Mutating a minibinder against ferredoxin

The target was ferredoxin.

Target sequence: MAKYTWVEKDTCIACGACGATAPDIYDYDDEGLAEVIFEGDANQGIKAISEDLFDDMQDACDGCPTDSIKVADEPFNKEG

Starting minibinder: RHEAARFVRELRSPENREVLEILRRRMRARMAALVRDGATAADDERETESFAREVRGLVSPSMLRELVALHRYIARFMRNQ

Predicted structure:
Amino acid sequence: MAKYTWVEKDTCIACGACGATAPDIYDYDDEGLAEVIFEGDANQGIKAISEDLFDDMQDACDGCPTDSIKVADEPFNKEG
Amino acid sequence: RHEAARFVRELRSPENREVLEILRRRMRARMAALVRDGATAADDERETESFAREVRGLVSPSMLRELVALHRYIARFMRNQ
């Protein structure tokens, strides 16, 4: 089953937890806010995440204090 | 988590820009310290008091209480991970 992920930057408190937990999926923009970088996603939520990374993705999602990490079975199709 | 997200979104309004920047800066520094050295509940409380001092003049007393509660929640959440 394909899974996609996206960071809602409006609620991100820039703590750095997700990039430490899942460095292959999340990194930080110029302001320090989390974003999805997997396979050049550019925080659009359109790249299907490799199944071997699902546990890391879920851990990052569970570890976000403000629920900014979203996971879905369909592409998010965001601009960033 | 849901209530915290809603409150952070509300802080995106232009009048709260400085406060949100302070919160984000302090949370980044707190995570780095937690990873490097660990943290105790006493450390969290000292940091919350310091945050409150920095933002007190920028917000109403009622907003200050909400910001302090948010900071405590996030710090506790991060430490318990």

All structures and changes in binding described here were computed predictions, not laboratory measurements.

The first step put asparagine in place of the binder's Arg12, isoleucine in place of Met27, leucine in place of Phe77 and arginine in place of Gln81. On the target, Arg12 had formed a salt bridge with Asp10, Met27 had touched Ile13 and Cys15, Phe77 had covered Gly63, Cys64 and Pro65, and Gln81 had met Gly63. Together the mutations were predicted to make binding much weaker. Asn12 traded the salt bridge for hydrogen bonds and Leu77 reached only Pro65, while Ile27 kept both partners and Arg81 hydrogen-bonded to the Gly63 backbone. Lost charge pairing and aromatic coverage were plausible causes, but neither was isolated.

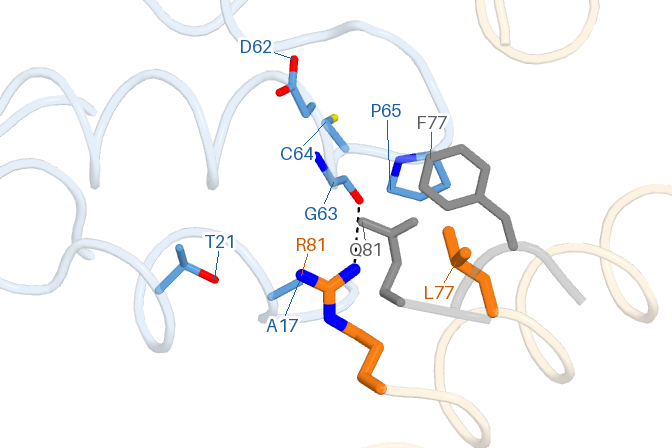
Leucine in place of Phe77 and arginine in place of Gln81 near target Gly63, Cys64 and Pro65, with old side chains gray, new ones orange and target residues blue. Each close-up shows one of several predicted models, with close polar atoms joined by dashes; the text goes by what most predictions agree on, which may be fewer bonds.

The second step, again from the starting design, put lysine in place of both Val8 and Arg24, isoleucine in place of Met31 and serine in place of Ile74. Among their contacts, Val8, Arg24 and Ile74 had all touched target Ile13, while Met31 had rested on target Cys15 and Ala17. The predicted result was a large regression from the incumbent, the best design so far. The variant could not be placed reliably on the target, perhaps because the packing around Ile13 was disturbed from several sides at once.

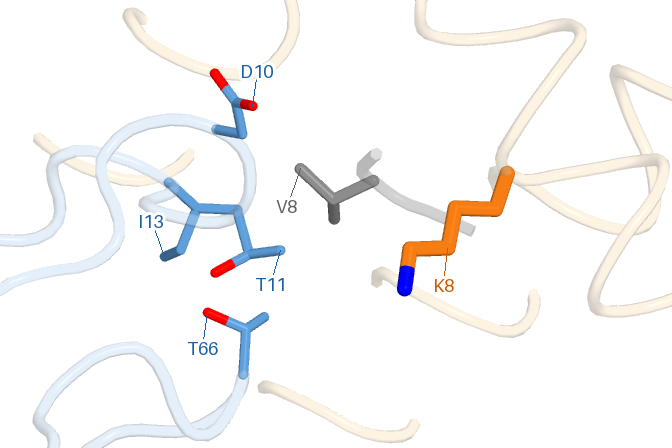
Lysine in place of Val8, overlaid on the earlier pose near target Thr11 and Ile13.

The third step tried phenylalanine in place of Arg24, which had hydrogen-bonded to the backbone of target Cys12 and lain against Ile13, Ala14 and Leu33. The mutation strengthened the modelled interaction, and this design became the incumbent. Phe24 gave up the hydrogen bond but kept those nonpolar neighbors, which probably suited its ring. Binder Arg12 also gained a salt bridge with target Glu31, so some of the benefit may have been indirect.

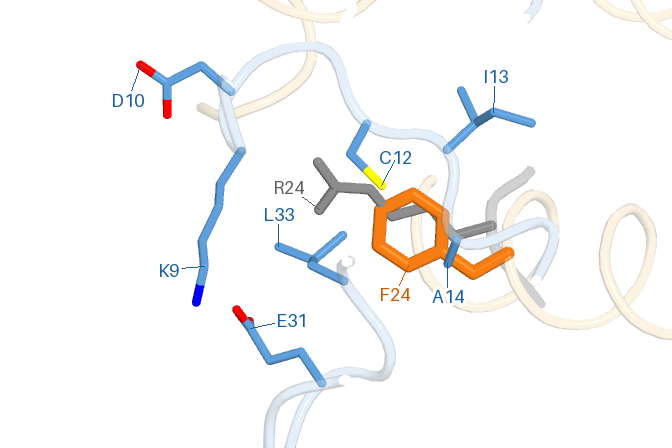
Phenylalanine in place of Arg24, beside target Cys12, Ile13, Ala14, Glu31 and Leu33.

The fourth step put tyrosine in place of Arg12, which now touched target Asp10 and paired with Glu31. This made the design bind far worse in the prediction. No dependable arrangement of the complex emerged. Tyrosine offered bulk and a hydroxyl, but the acidic patch probably needed a positive charge.

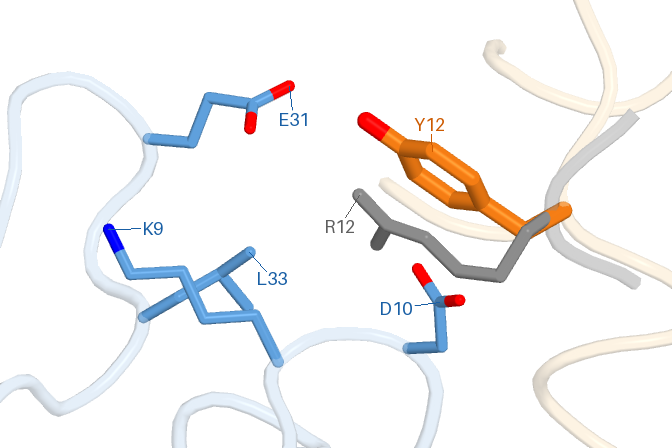
Tyrosine in place of Arg12, overlaid on the earlier pose near target Asp10 and Glu31.

The fifth step put serine in place of Arg28, which had hydrogen-bonded to the target backbone at Ala14 and Gly32 and touched Gly16. Adding serine was predicted to weaken binding greatly. The binder's position became uncertain. Although serine could form hydrogen bonds, it was presumably too short to bridge these separate stretches of backbone.

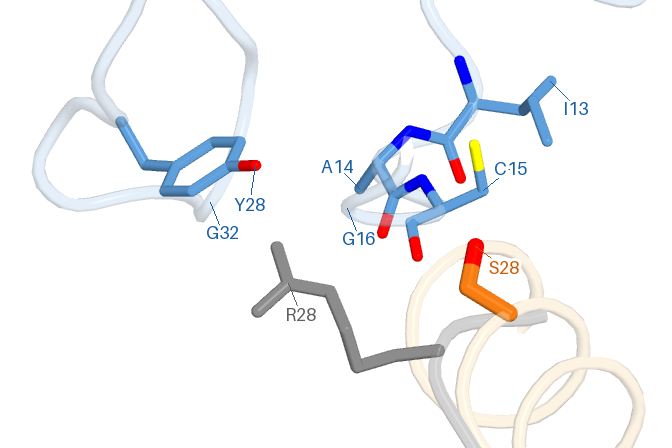
Serine in place of Arg28, overlaid on the earlier pose near target Ala14, Gly16 and Gly32.

The sixth step tried asparagine in place of Phe24, whose ring sat on target Ile13, Ala14 and Leu33. The computed outcome was a regression from the incumbent. Asn24 no longer reached Leu33, and binder Arg12 lost its salt bridge with target Glu31. A short polar amide was probably a poor cover for this nonpolar surface.

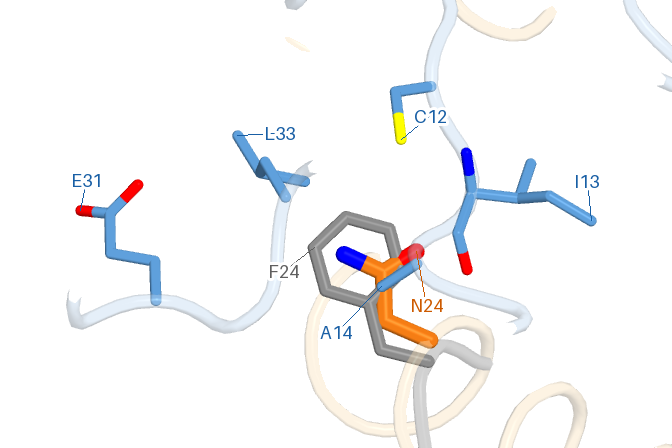
Asparagine in place of Phe24, beside target Ile13, Ala14, Glu31 and Leu33.

The seventh step put tyrosine in place of Phe24, adding just a hydroxyl to the ring that touched target Ile13, Ala14 and Leu33. The mutation weakened the predicted interaction. Tyr24 kept all those partners, yet the salt bridge from binder Arg12 to target Glu31 disappeared again. The hydroxyl may have disturbed that nearby pair, since the ring's own contacts did not explain the loss.

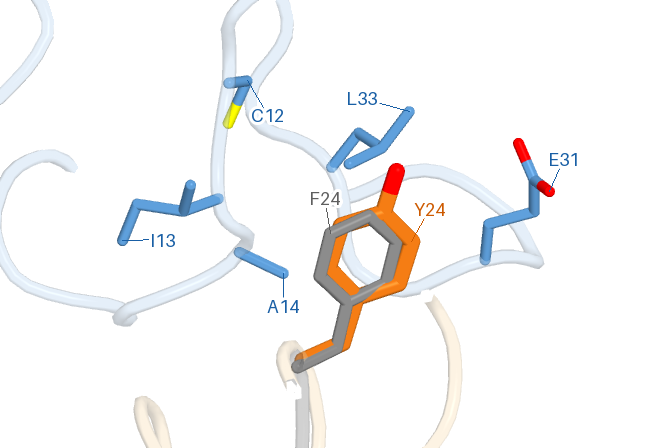
Tyrosine in place of Phe24, beside target Ile13, Ala14, Glu31 and Leu33.

The eighth step put glycine in place of Phe77, on the binder's fourth helix, where the ring had covered target Gly63, Cys64 and Pro65. The design was predicted to bind far worse, and its placement was unreliable. Glycine removed the whole packing surface of that side chain, and its flexibility may also have loosened the helix.

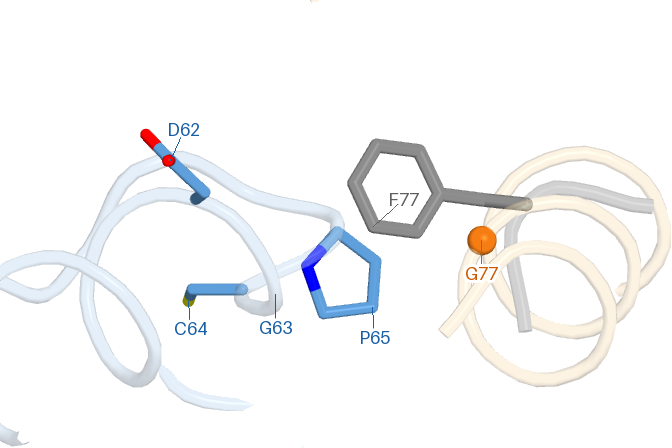
Glycine in place of Phe77, overlaid on the earlier pose near target Gly63, Cys64 and Pro65.

The ninth step put alanine in place of Met27, which reached from the second helix to target Ile13 and Cys15. With alanine, the computed binding was much weaker. Ala27 made no consistent contact, the binder shifted, and its Arg1 lost backbone hydrogen bonds to target Cys61 and Cys64 as well as packing against Asp67. Methionine's bulk apparently helped seat the whole binder, so removing it had effects well beyond its own neighbors.

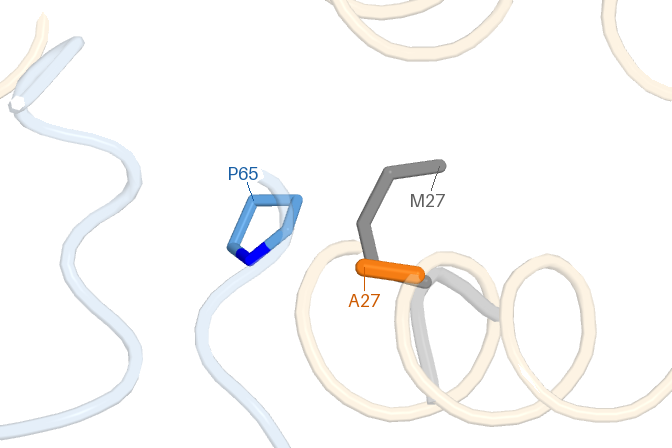
Alanine in place of Met27, with the old binder overlaid on the new pose and target Pro65 drawn.

The tenth step put methionine in place of Arg12, the first-helix residue that met target Asp10 and Glu31. The prediction was a large regression from the incumbent, with no trustworthy placement of the binder. Methionine was long and flexible like arginine but uncharged, which suggested that reach alone was not enough beside these carboxylates.

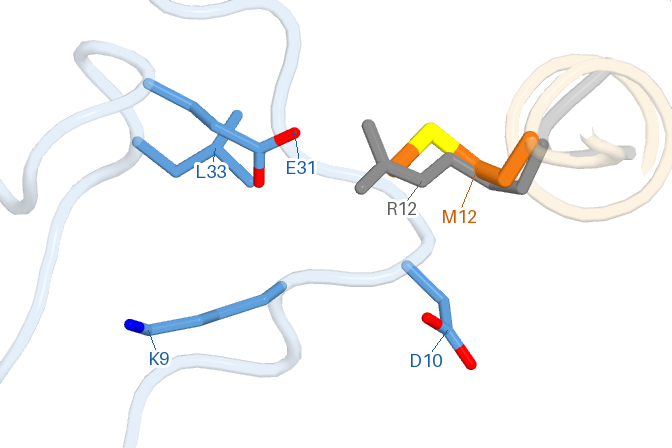
Methionine in place of Arg12, overlaid on the earlier pose near target Asp10 and Glu31.

The eleventh step tried phenylalanine in place of Leu23, a second-helix residue that only grazed target Ile13. The mutation weakened the modelled interaction. Phe23 did settle against Ile13, but binder Met27 lost touch with target Cys15. The larger ring may have gained its contact at the expense of a more useful one.

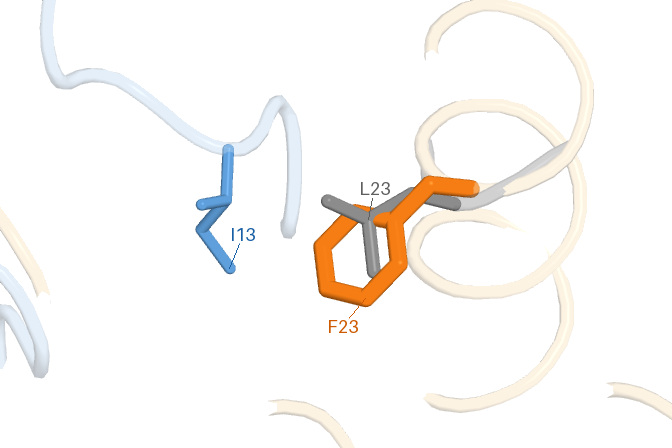
Phenylalanine in place of Leu23, beside target Ile13.

The twelfth step put phenylalanine in place of Arg1, glutamate in place of Val8, valine in place of Phe77 and lysine in place of Gln81. Arg1 had paired with target Asp67 and hydrogen-bonded to the backbone at Cys61 and Cys64. Val8 had touched target Thr11 and Ile13, while Phe77 and Gln81 had rested on the target's stretch from Gly63 to Pro65. The combination was predicted to bind far worse, and the geometry of the complex was uncertain. Losing a positive charge and adding a negative one near acidic target residues could have hurt, as could losing the ring at position 77, but these effects could not be separated.

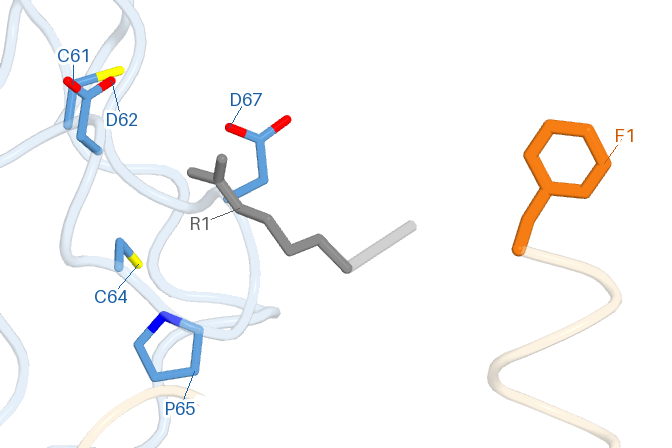
Phenylalanine in place of Arg1, overlaid on the earlier pose near target Cys61, Cys64 and Asp67.

The thirteenth step tried valine in place of Arg28, which linked the backbones of target Ala14 and Gly32. Valine was expected to make binding much weaker. The binder found no convincing position. Valine's side chain could neither span the gap nor donate hydrogen bonds, so, like serine, it presumably left those backbone groups without a partner.

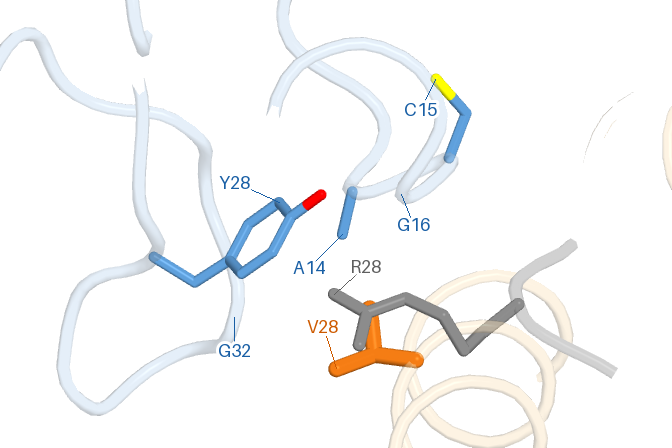
Valine in place of Arg28, overlaid on the earlier pose near target Ala14, Gly16 and Gly32.

The fourteenth step put tyrosine in place of the binder's Met31, which in the incumbent touched only target Ala17. The computed result was an improvement, and this design became the incumbent. Tyr31 spread across target Cys15, Gly16, Ala17 and Ala20, although binder Tyr73 lost its packing against target Pro65. The small residues of this patch probably let a broad, flat ring lie close to the target's backbone.

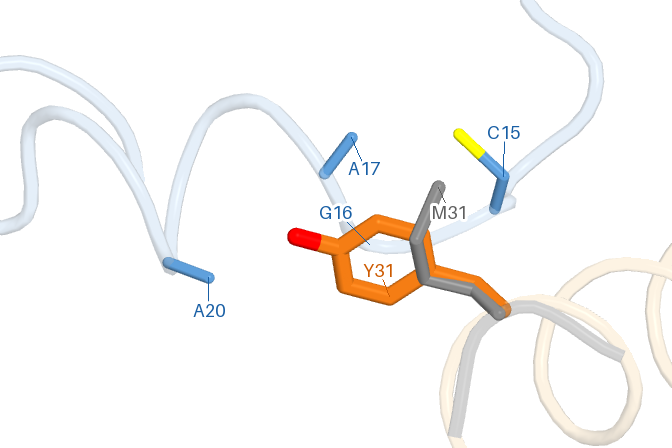
Tyrosine in place of Met31, beside target Cys15, Gly16, Ala17 and Ala20.

The fifteenth step put arginine in place of Phe24, tyrosine in place of Arg30, threonine in place of Glu47 and leucine in place of Met78. Phe24 had covered target Ile13, Ala14 and Leu33, Met78 had touched target Cys15, and the other two had made no lasting contact. The set strengthened the predicted interaction, and all four mutations passed into the new incumbent. The restored Arg24 kept the ring's partners and hydrogen-bonded to the target backbone at Lys9 and Cys12. Leu78 reached target Pro65 as well as Cys15, while Tyr30 and Thr47 stayed out of regular contact. Binder Arg12 regained its salt bridge with target Asp10, and binder Tyr73 its packing against Pro65. No single mutation could take the credit. Since phenylalanine had beaten arginine earlier, the better choice at position 24 may have depended on its surroundings, or the other mutations may have outweighed a cost.

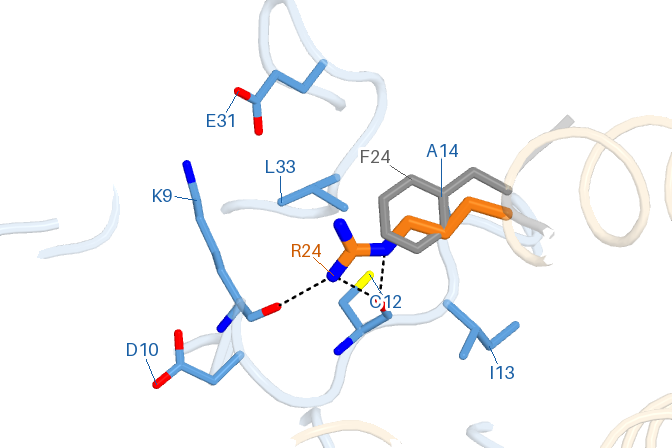
Arginine in place of Phe24, beside target Lys9, Cys12, Ile13, Ala14 and Leu33.

The sixteenth step put histidine in place of Arg12, now paired with target Asp10. The design bound far worse in the prediction and could not be positioned with any certainty. Histidine, shorter than arginine and mostly uncharged at neutral pH, probably could not sustain the salt bridge.

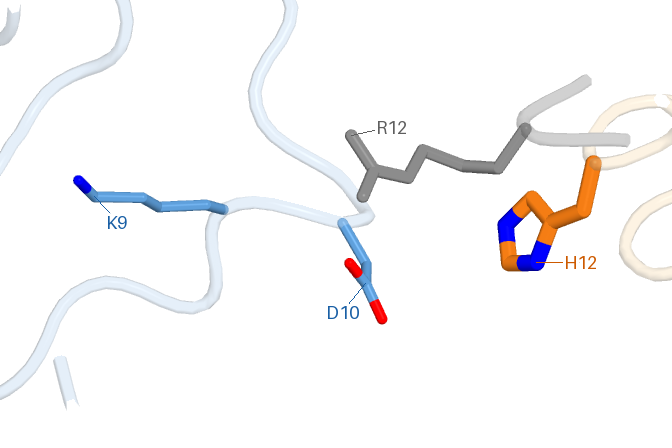
Histidine in place of Arg12, overlaid on the earlier pose near target Lys9 and Asp10.

The best design overall came from the fifteenth step and was predicted to bind far better than the start, with a confidently modelled interface. It carried tyrosine in place of both Arg30 and Met31, threonine in place of Glu47 and leucine in place of Met78, with position 24 back at arginine.

Final minibinder: RHEAARFVRELRSPENREVLEILRRRMRAYYAALVRDGATAADDERTTESFAREVRGLVSPSMLRELVALHRYIARFLRNQ

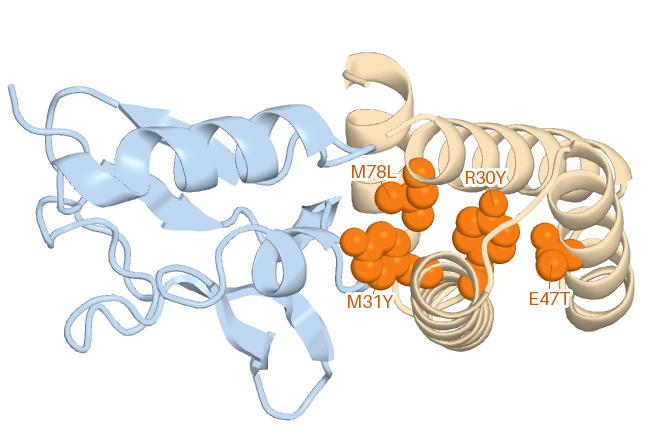
The final complex, with the target pale blue, the binder pale orange and the side chains that differ from the start as orange spheres.

Taken together, the predictions favored a binder with nonpolar packing around target Ile13, Cys15 and Pro65, supplied by its Val8, Met27, Tyr73, Ile74, Phe77 and Leu78. They favored a broad ring at binder position 31, over the small target residues between Cys15 and Ala20. Position 24 did well with phenylalanine or, in the final context, arginine, both large enough to cover target Ile13, Ala14 and Leu33.

Around this core, the favored designs kept arginines: binder Arg1, Arg9 and Arg12 paired with target Asp67, Glu8 and Asp10 respectively, and Arg28 bridged the target backbone at Ala14 and Gly32. The evidence was firmest for positions 12 and 28, which were each mutated alone. The predictions argued against uncharged residues at 12, short side chains at 27, 28 or 77, asparagine or tyrosine in place of Phe24, and phenylalanine at 23, where a new contact came with the loss of an existing one.